# Fitting a nanobody to a helical face of an Mrr-like domain

How can a binder cover a greasy patch without stranding the charges around it? That is the problem posed by our target, a restriction system protein from Methanosarcina containing an Mrr-like N-terminal domain. Its largely helical site sets tyrosine and isoleucine side chains among lysines and acidic residues.

Target sequence, possibly one domain of the protein: MGEKINLPCFENVISQAVKYLYIYEKCTYSDLEKILIGNFKIGNDFQQENLKAKTLEFKNEIYWVHKYLKLIQFLQLDPEGFILISSKGKDFLENATLKRASWKILIT

Starting nanobody: EVQLVESGGGVVQPGGSLRLSCVASRINFSSSPMAWYRQTPGNQRDWLATILPNGSTRYADSVKGRFTVSRDNAKNTVYLQMNSLRPEDTALYYCRDLIDDYWGQGTLVTVSS

Predicted structure:
């Protein structure tokens, strides 16, 4: 499996998305995007020459993370359009045997 | 040094009650979801209850109605009130910082006639 050289790997972004949705229980897509950009410090580049491109690439990664989480039923939409964590997503995070490799297995 | 220290375990008769405490040090306790687990020999740790920073709670079906989780952010402490205890509640009880994955060392609860 290939990872993007300059971006957080897919399973790490999945992990953070699920953890933050566990705390908030629901949010807008814009809120989720803002939280992930901040937590992975995408805007903290000491050199600014590729910041815009990096941010755009990471927003694209967040889009696919969100689509994948909906596909495996960790997320759902409410009638108002908010993103919600499902009981399946909560149960996965609460499993005491969860390890970094468990997030990787999730995406294979 | 992150430390989570459970206390309040002991021996109790069936139908009895215990209150467990977990004191946290050097974590951002007020922003962390805290959870309780239990473990019997040879088995994985089972999730029991979570309390979110805002006070919202979630329970496993096996303890719902009997156990109550609460927190006191000023004291960096999470509690588990256990009522109507049964012999199958005998276990080592752990608290966990669910996001940062820190665990306490556990406190033993024995429910025995």
């Amino acid at each position: 499996m290939g990872e993007k050289i300059n971006l957080p790997c897919f399973e790490n972004v999945i992990s953070q998305a699920v953890k933050y949705l566990y705390i908030y229980e629901k949010c807008t897509y814009s809120d989720l995007e803002k939280i992930l950009i901040g937590n992975f410090k995408i805007g903290n580049d000491f050199q600014q020459e590729n910041l815009k491109a990096k941010t755009l690439e990471f927003k694209n990664e967040i889009y696919w993370v969100h689509k994948y989480l909906k596909l495996i039923q960790f997320l759902q939409l409410d009638p108002e359009g908010f993103i919600l964590i499902s009981s399946k997503g909560k149960d996965f995070l609460e499993n005491a045997t969860l390890k970094r490799a468990s997030w990787k297995i999730l995406i294979t | 040094e992150v430390q989570l220290v459970e206390s309040g375990g002991g021996v109790v008769q069936p139908g009895g009650s215990l209150r467990l405490s977990c004191v946290a040090s050097r974590i951002n306790f007020s922003s962390s979801p805290m959870a309780w687990y239990r473990q019997t020999p040879g088995n994985q740790r089972d999730w029991l209850a979570t309390i979110l920073p805002n006070g919202s709670t979630r329970y496993a079906d096996s303890v719902k109605g009997r156990f109550t989780v609460s927190r006191d952010n000023a004291k960096n402490t999470v509690y588990l009130q256990m009522n109507s205890l049964r012999p199958e509640d005998t276990a080592l009880y752990y608290c966990r910082d669910l996001i940062d994955d820190y665990w306490g060392q556990g406190t033993l609860v024995t429910v025995s006639s």

Every structure and binding outcome here is a computational estimate, and none has been measured. Residues are numbered sequentially along each chain, not by an antibody scheme.

At the start, the nanobody's three binding loops, CDR1 to CDR3, gather around target Tyr22 and Ile23, while its framework lies against target Glu94, Ala96 and Thr97. Each variant is made from, and compared with, the best so far, which we call the working design.

## The CDR3 contact and its flanks

In CDR2, binder Arg58 packs against target Lys90 and forms salt bridges with Asp91 and Glu94. In CDR3, binder Ile99 touches target Lys19 and Ile23, with a backbone hydrogen bond to Lys19. What does R58K+I99L do?

Prediction: The variant is a poorer predicted binder. It has no reliable pose, so although both mutations look conservative, we cannot see which contact suffers.

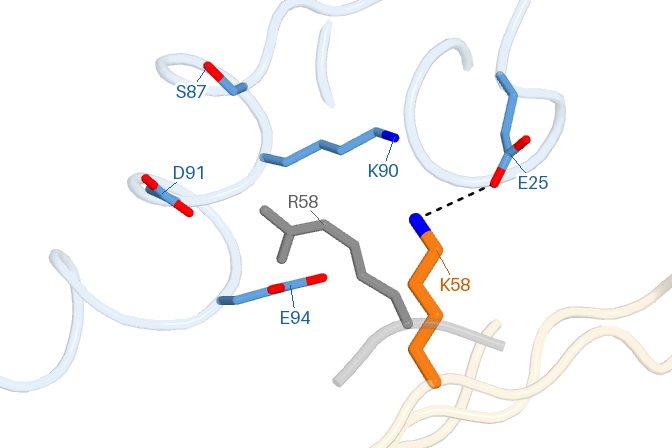
R58K near target Lys90, Asp91 and Glu94, with the old side chain gray, the new one orange and target residues blue. In every panel, a dashed line is a polar contact in that particular model; the text follows the consensus of the predictions, so the two can differ.

What if we make I99L alone, changing only the residue on target Lys19 and Ile23?

Prediction: Predicted affinity is about unchanged, and the working design stays. Leu99 keeps its Lys19 contacts and loses Ile23, while binder Asp101 gains a salt bridge to Lys19. This points to R58K as the earlier problem, perhaps because lysine cannot span two carboxylates as arginine can.

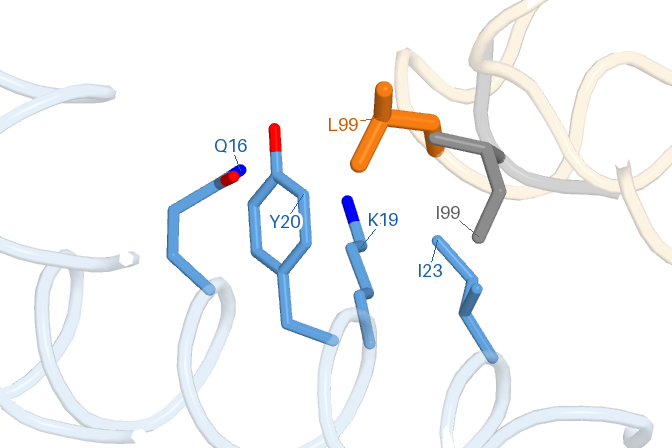
I99L beside target Lys19 and Ile23.

Binder Ser31, in CDR1, has no steady contact, and Ile99 still rests on target Lys19 and Ile23. How does S31K+I99W fare?

Prediction: It scores above the working design and replaces it. Trp99 keeps the backbone bond and spreads over target Gln16, Lys19, Tyr20 and Ile23, while Lys31 only grazes Ile23. The broad ring plausibly covers more of the helix, though the two mutations are not tested separately.

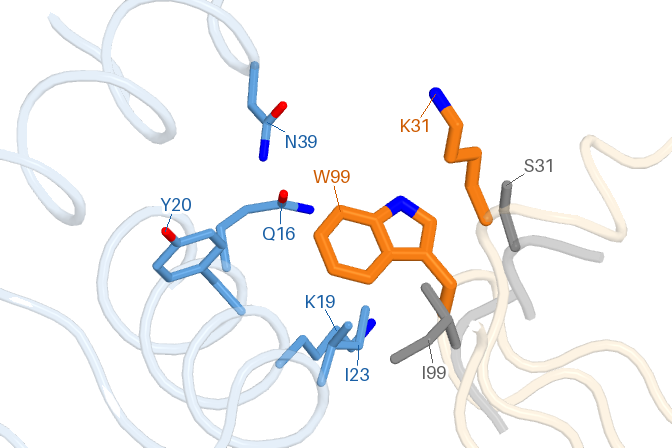
S31K+I99W, with target Gln16, Lys19, Tyr20 and Ile23.

## CDR2 against target Tyr22 and Glu25

Binder Leu52 now packs against target Tyr22, Ile23 and Glu25. What follows from L52R?

Prediction: Predicted affinity rises, and we keep the mutation. Arg52 packs on Ile23 and Glu25, hydrogen-bonds to the Tyr22 backbone and forms a salt bridge with Glu25. Arginine probably suits this border because its hydrocarbon stem covers nonpolar surface while its tip meets the acid.

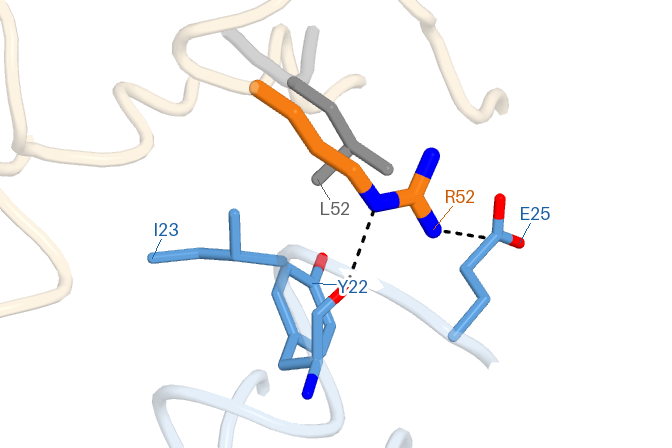
L52R among target Tyr22, Ile23 and Glu25.

Nearby, binder Thr50 both packs against target Tyr22 and hydrogen-bonds to it. How does T50L compare?

Prediction: It is strongly disfavored by the calculation, and no dependable pose emerges. Leucine lacks the hydroxyl and takes more room, and either could matter here.

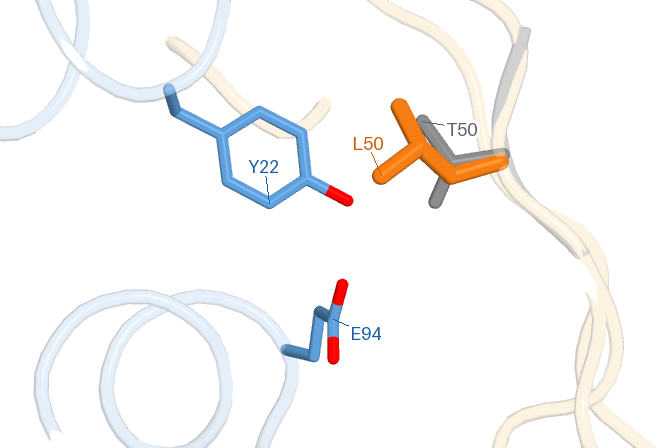
T50L overlaid on the earlier pose, with target Tyr22 and Glu94.

Binder Arg52 pairs with target Glu25, and Arg58 with Asp91 and Glu94. What happens with R52L+R58Q?

Prediction: Predicted affinity falls sharply, and the binder's placement is uncertain. Neutral side chains cannot make those salt bridges, a likely cost that we cannot divide between the two positions.

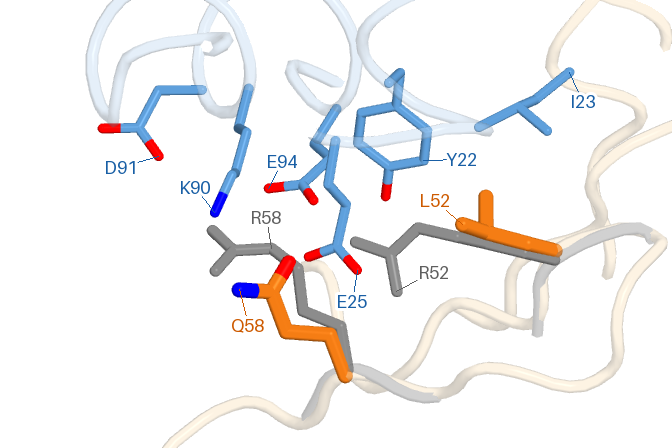
R52L+R58Q overlaid on the earlier pose, with target Tyr22, Glu25, Asp91 and Glu94.

Now pair a change at binder Ser30, which has no steady contact, with one at Arg52, the partner of target Glu25. Where does S30R+R52L land?

Prediction: It scores below the working design. Arg30 finds no steady partner, and Leu52 merely packs on Tyr22 and Ile23. The net charge is unchanged, which suggests that the charge's location is what counts.

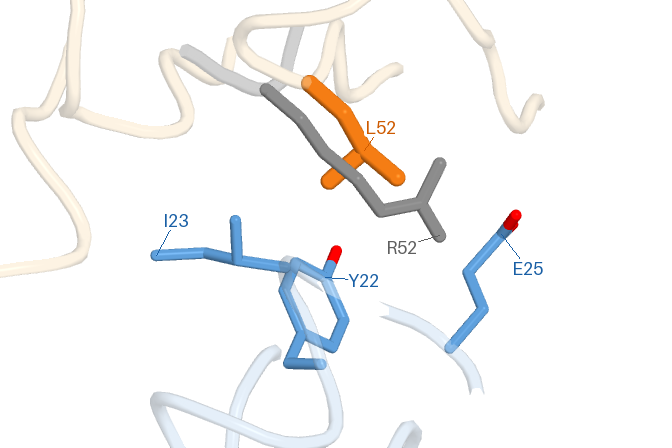
R52L beside target Tyr22, Ile23 and Glu25.

With binder Arg52 on target Glu25 and Trp99 along the helix from Gln16 to Ile23, what do we expect of R52D+W99Y?

Prediction: This is a far poorer predicted binder, without a trustworthy pose. Aspartate may repel Glu25 and tyrosine offers a smaller ring, but their effects cannot be separated.

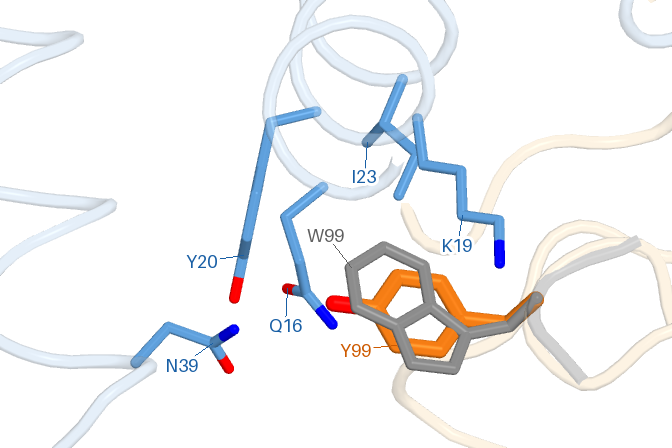
W99Y overlaid on the earlier pose, with target Gln16, Lys19, Tyr20 and Ile23.

## The loops around target Ile23

Binder Pro33, in CDR1, packs on target Tyr22 and Ile23, while Asn54, in CDR2, has no lasting contact. What comes of P33A+N54S?

Prediction: The calculation favors it, and it becomes the working design. Ala33 retains Ile23, and Ser54 brushes Glu25. Elsewhere, binder Lys31 gains a backbone hydrogen bond to target Tyr24, Pro53 packs on Tyr24, and Ser56 hydrogen-bonds to Glu25. Binder Arg96 loses its bonds to the backbone of target Asn95 and Leu98. The smaller residues may let both loops settle differently.

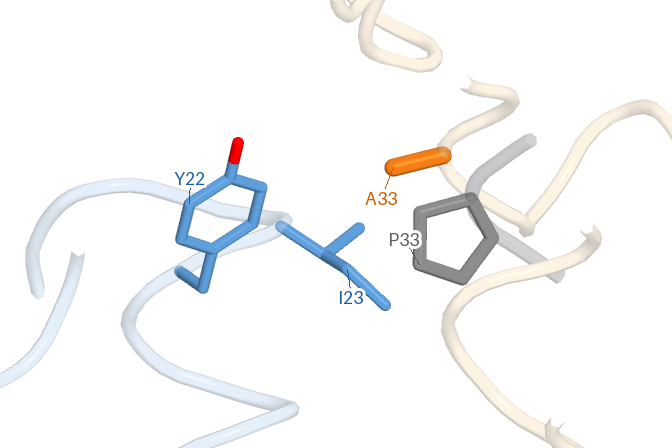
P33A next to target Tyr22 and Ile23.

In CDR3, binder Arg96 now only skims the target between Leu93 and Leu98, while Trp99 covers Gln16, Lys19, Tyr20 and Ile23. How does R96L+W99Q do?

Prediction: Predicted affinity falls. Gln99 touches only Ile23, and Leu96 packs on target Thr97. The framework trades contacts with target Ala96 and Thr97 for target Leu98. Lost helix coverage is a plausible cause, though position 96 may contribute.

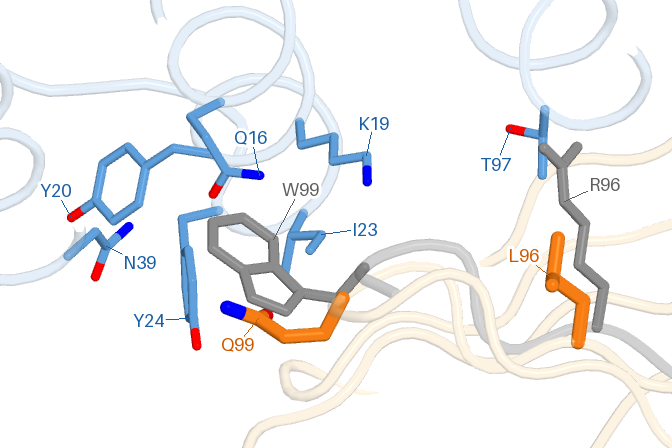
R96L+W99Q, with target Lys19, Tyr20, Ile23 and Thr97.

Binder Ser32 makes no steady contact, and binder Leu98 packs on target Tyr22. What about S32T+L98I?

Prediction: This is a better predicted binder, and both mutations carry forward. Thr32 lightly touches Ile23, while Ile98 reaches target Tyr22, Ile23 and Leu93. Branching nearer the backbone may fit the space between the helices better, although Thr32 could share the credit.

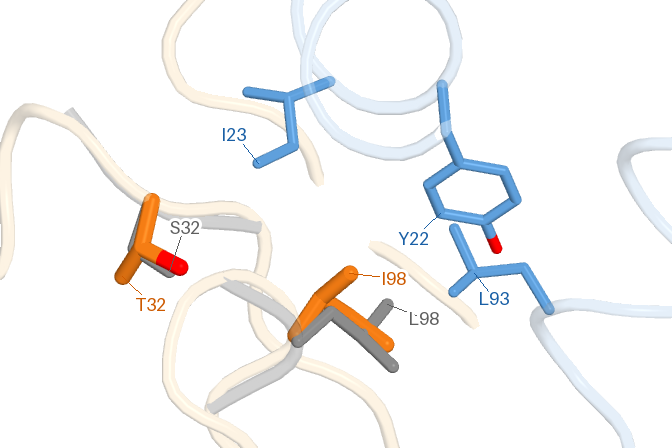
S32T+L98I, with target Tyr22, Ile23 and Leu93.

## The charged rim and the space between the helices

Binder Arg52 still bonds to target Tyr22 and Glu25, but also sits near the like charge of Lys90. What does R52L alone do in this setting?

Prediction: It scores far below the working design. The nanobody adopts a different pose, with Leu52 against target Glu94, Thr97 and Leu98. Arginine's polar contacts thus appear to help fix the orientation, outweighing any repulsion from Lys90.

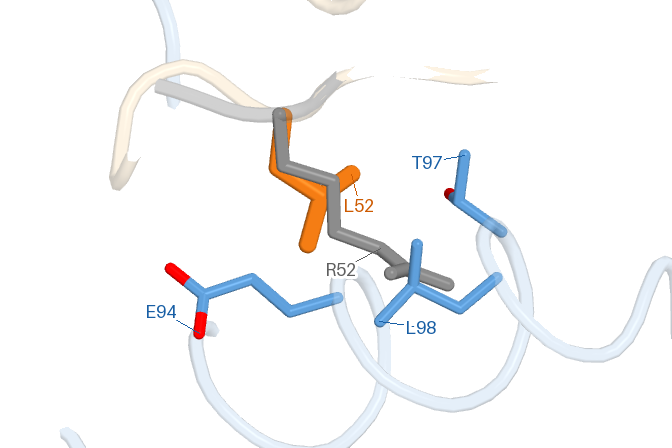
R52L with target Glu94, Thr97 and Leu98, the old binder overlaid on the new pose.

Binder Ser56 hydrogen-bonds to target Glu25, and binder Asp101 forms a salt bridge with Lys19. How is S56E+D101P received?

Prediction: The calculation strongly disfavors it and settles on no clear pose. Glu56 would put one acid beside another, while Pro101 removes a charge and constrains the backbone. Either could be responsible.

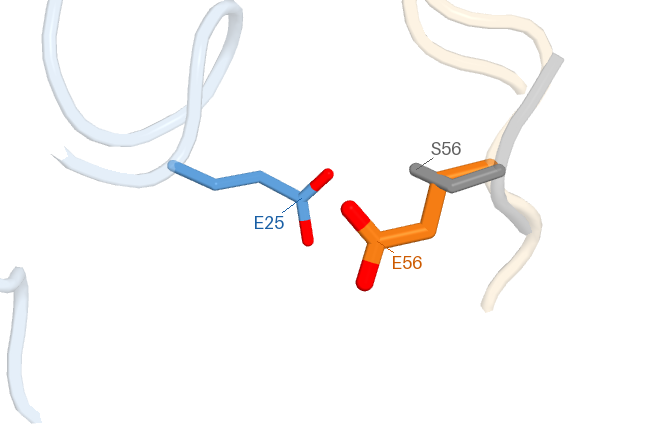
S56E overlaid on the earlier pose, beside target Glu25.

Binder Ile98 lies against target Tyr22, Ile23 and Leu93. What is the effect of I98Y?

Prediction: Predicted affinity drops. Tyr98 keeps Tyr22 and Leu93 but loses Ile23, suggesting that a long, flat ring fits less well than a compact branched chain.

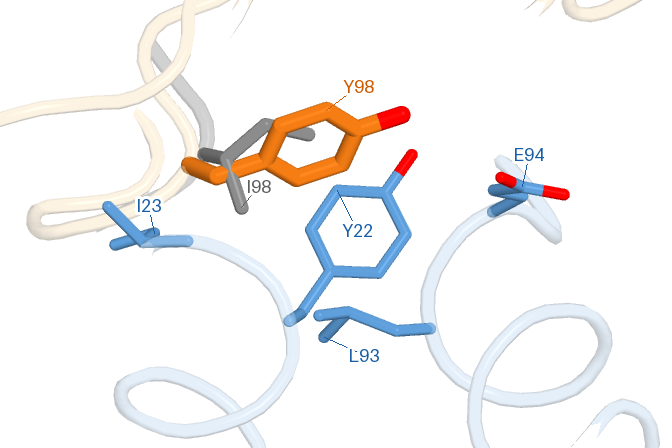
I98Y among target Tyr22, Ile23 and Leu93.

Binder Arg96 now hydrogen-bonds to the backbone of target Leu93, and Trp99 still spans Gln16 to Ile23. Where does R96T+W99F take us?

Prediction: It is a much poorer predicted binder. Thr96 only grazes target Lys99. Binder Phe99 packs on Lys19, Tyr22, Ile23 and Leu93, giving up Gln16, Tyr20 and the backbone bond. Binder Gln44 and Arg58 gain polar contacts, but Lys31 and Pro53 leave target Tyr24, and Ile98 leaves Ile23. The interface seems to shift, so an aromatic ring at 99 is no guarantee of the same fit.

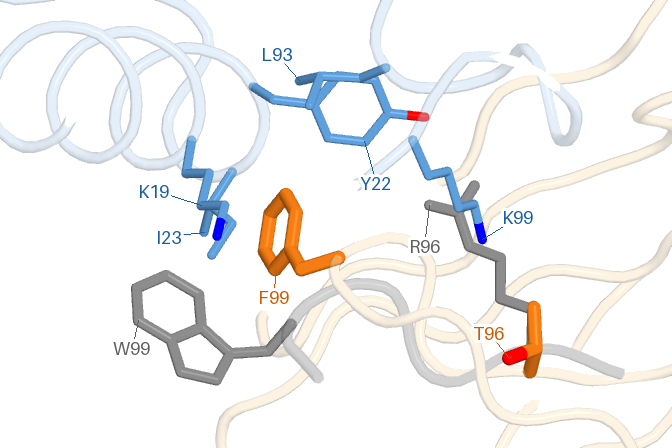
R96T+W99F with target Lys19, Tyr22, Ile23, Leu93 and Lys99, the old binder overlaid on the new pose.

Return to binder Ile98, between target Tyr22, Ile23 and Leu93. How does I98Q compare?

Prediction: It scores below the working design. Gln98 holds only Tyr22, probably because its polar amide is a poor match for this nonpolar cluster. Like tyrosine, it misses Ile23.

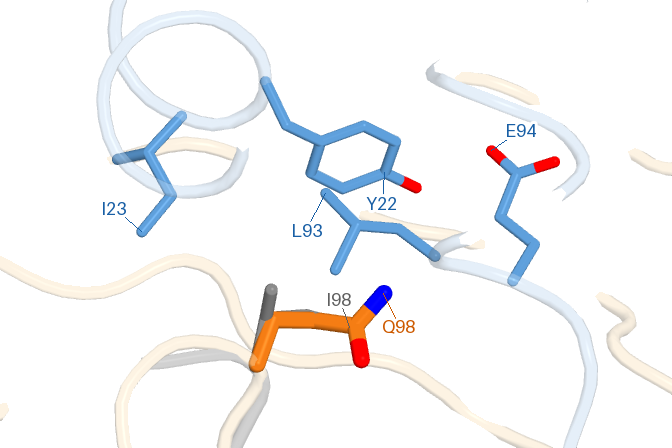
I98Q among target Tyr22, Ile23 and Leu93.

## The CDR2 surface

Binder Ser56 bonds to target Glu25, while Arg58 packs on Lys90 and pairs with Glu94. What results from S56D+R58W?

Prediction: Predicted affinity falls steeply. Asp56 has no steady contact, and Trp58 keeps the Lys90 packing without a salt bridge. Binder Ile98 also loses Ile23, and Asp101 loses Lys19. Giving up two polar links together may unsettle the wider interface.

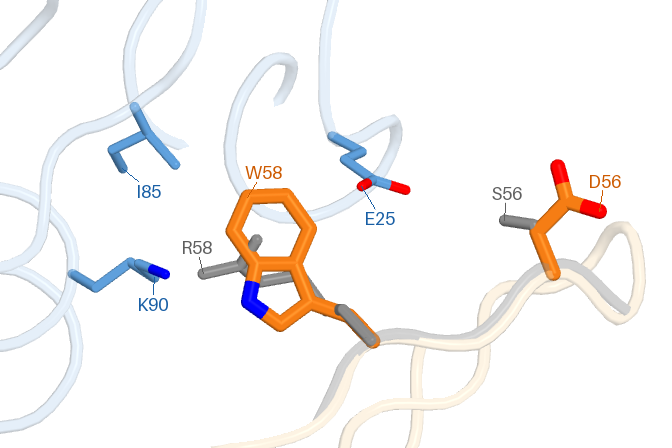
S56D+R58W with target Glu25 and Lys90, the old binder overlaid on the new pose.

Binder Thr32 is in light contact with target Ile23, and Thr50 hydrogen-bonds to Tyr22. What do we make of T32I+T50R?

Prediction: It scores far lower, with no convincing pose. Arginine can donate hydrogen bonds, so alongside T50L this hints that size matters at position 50, though T32I clouds the comparison.

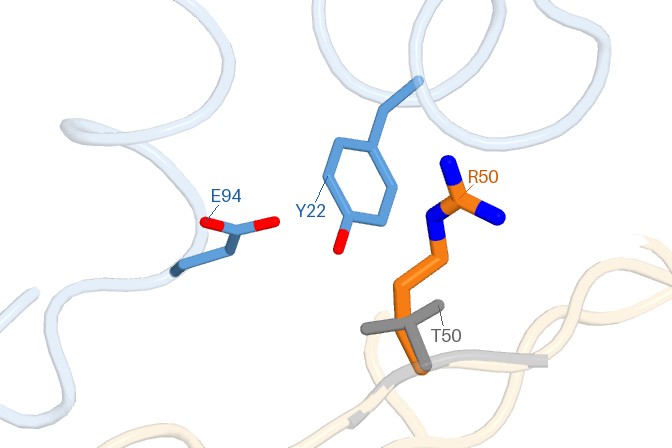
T50R overlaid on the earlier pose, with target Tyr22 and Glu94.

Binder Pro53 packs on target Ile23 and Tyr24, and Ser56 bonds to Glu25. How does P53R+S56T turn out?

Prediction: It is disfavored by the calculation. Both new residues keep the old contacts, with Arg53 adding a hydrogen bond to Tyr24 and Thr56 adding packing on Glu25. Yet binder Lys31 loses its Tyr24 bond, and Ile98 loses Ile23. The local contacts do not explain the decline, though these other losses might.

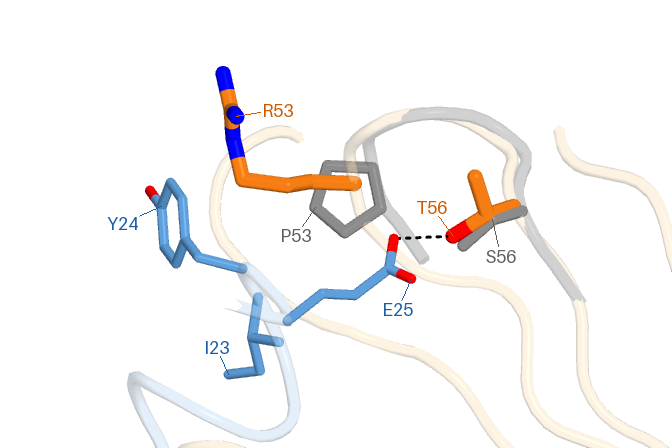
P53R+S56T, with target Ile23, Tyr24 and Glu25.

## What this target wants

The best design overall carries S31K+S32T+P33A+L52R+N54S+L98I+I99W. It is a far better predicted binder than the start, and its interface is modelled with confidence.

Final nanobody: EVQLVESGGGVVQPGGSLRLSCVASRINFSKTAMAWYRQTPGNQRDWLATIRPSGSTRYADSVKGRFTVSRDNAKNTVYLQMNSLRPEDTALYYCRDIWDDYWGQGTLVTVSS

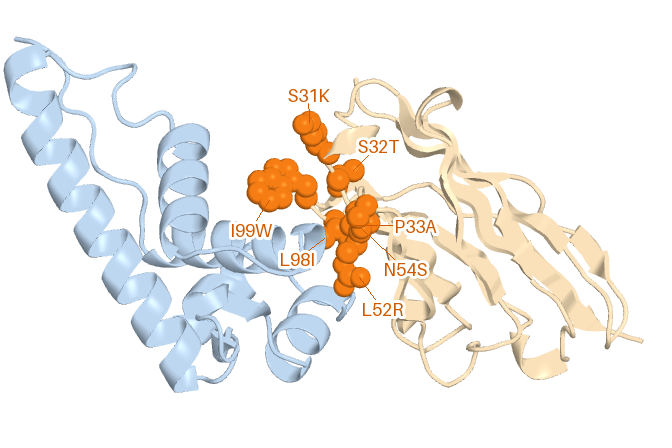
The whole final complex, with the target pale blue, the binder pale orange and side chains that differ from the start as orange spheres.

The predictions favor close nonpolar packing around target Tyr22 and Ile23. That means compact, branched isoleucine at binder position 98, reaching Leu93, and broad tryptophan at 99, lying along the helix, although tryptophan is never tested alone. Small Thr50 supplies a hydrogen bond to Tyr22, Ala33 touches Ile23, and Pro53 and the Lys31 backbone hold Tyr24.

Around this core, the predictions favor well-placed polar partners: Arg52 and Ser56 for target Glu25, Arg58 for Glu94, and Asp101 for Lys19. Arg52 has the clearest support. Binder Arg96 bonds to the Leu93 backbone, while framework residues Tyr37, Gln44, Trp47 and Trp103 cover target Glu94, Ala96 and Thr97.

The calculations argue against leucine at 52, larger residues at 50, and tyrosine or glutamine at 98. On the weaker evidence of paired mutations, they also discourage acids facing Glu25, replacing Arg58, and changing Arg96 and Trp99 together.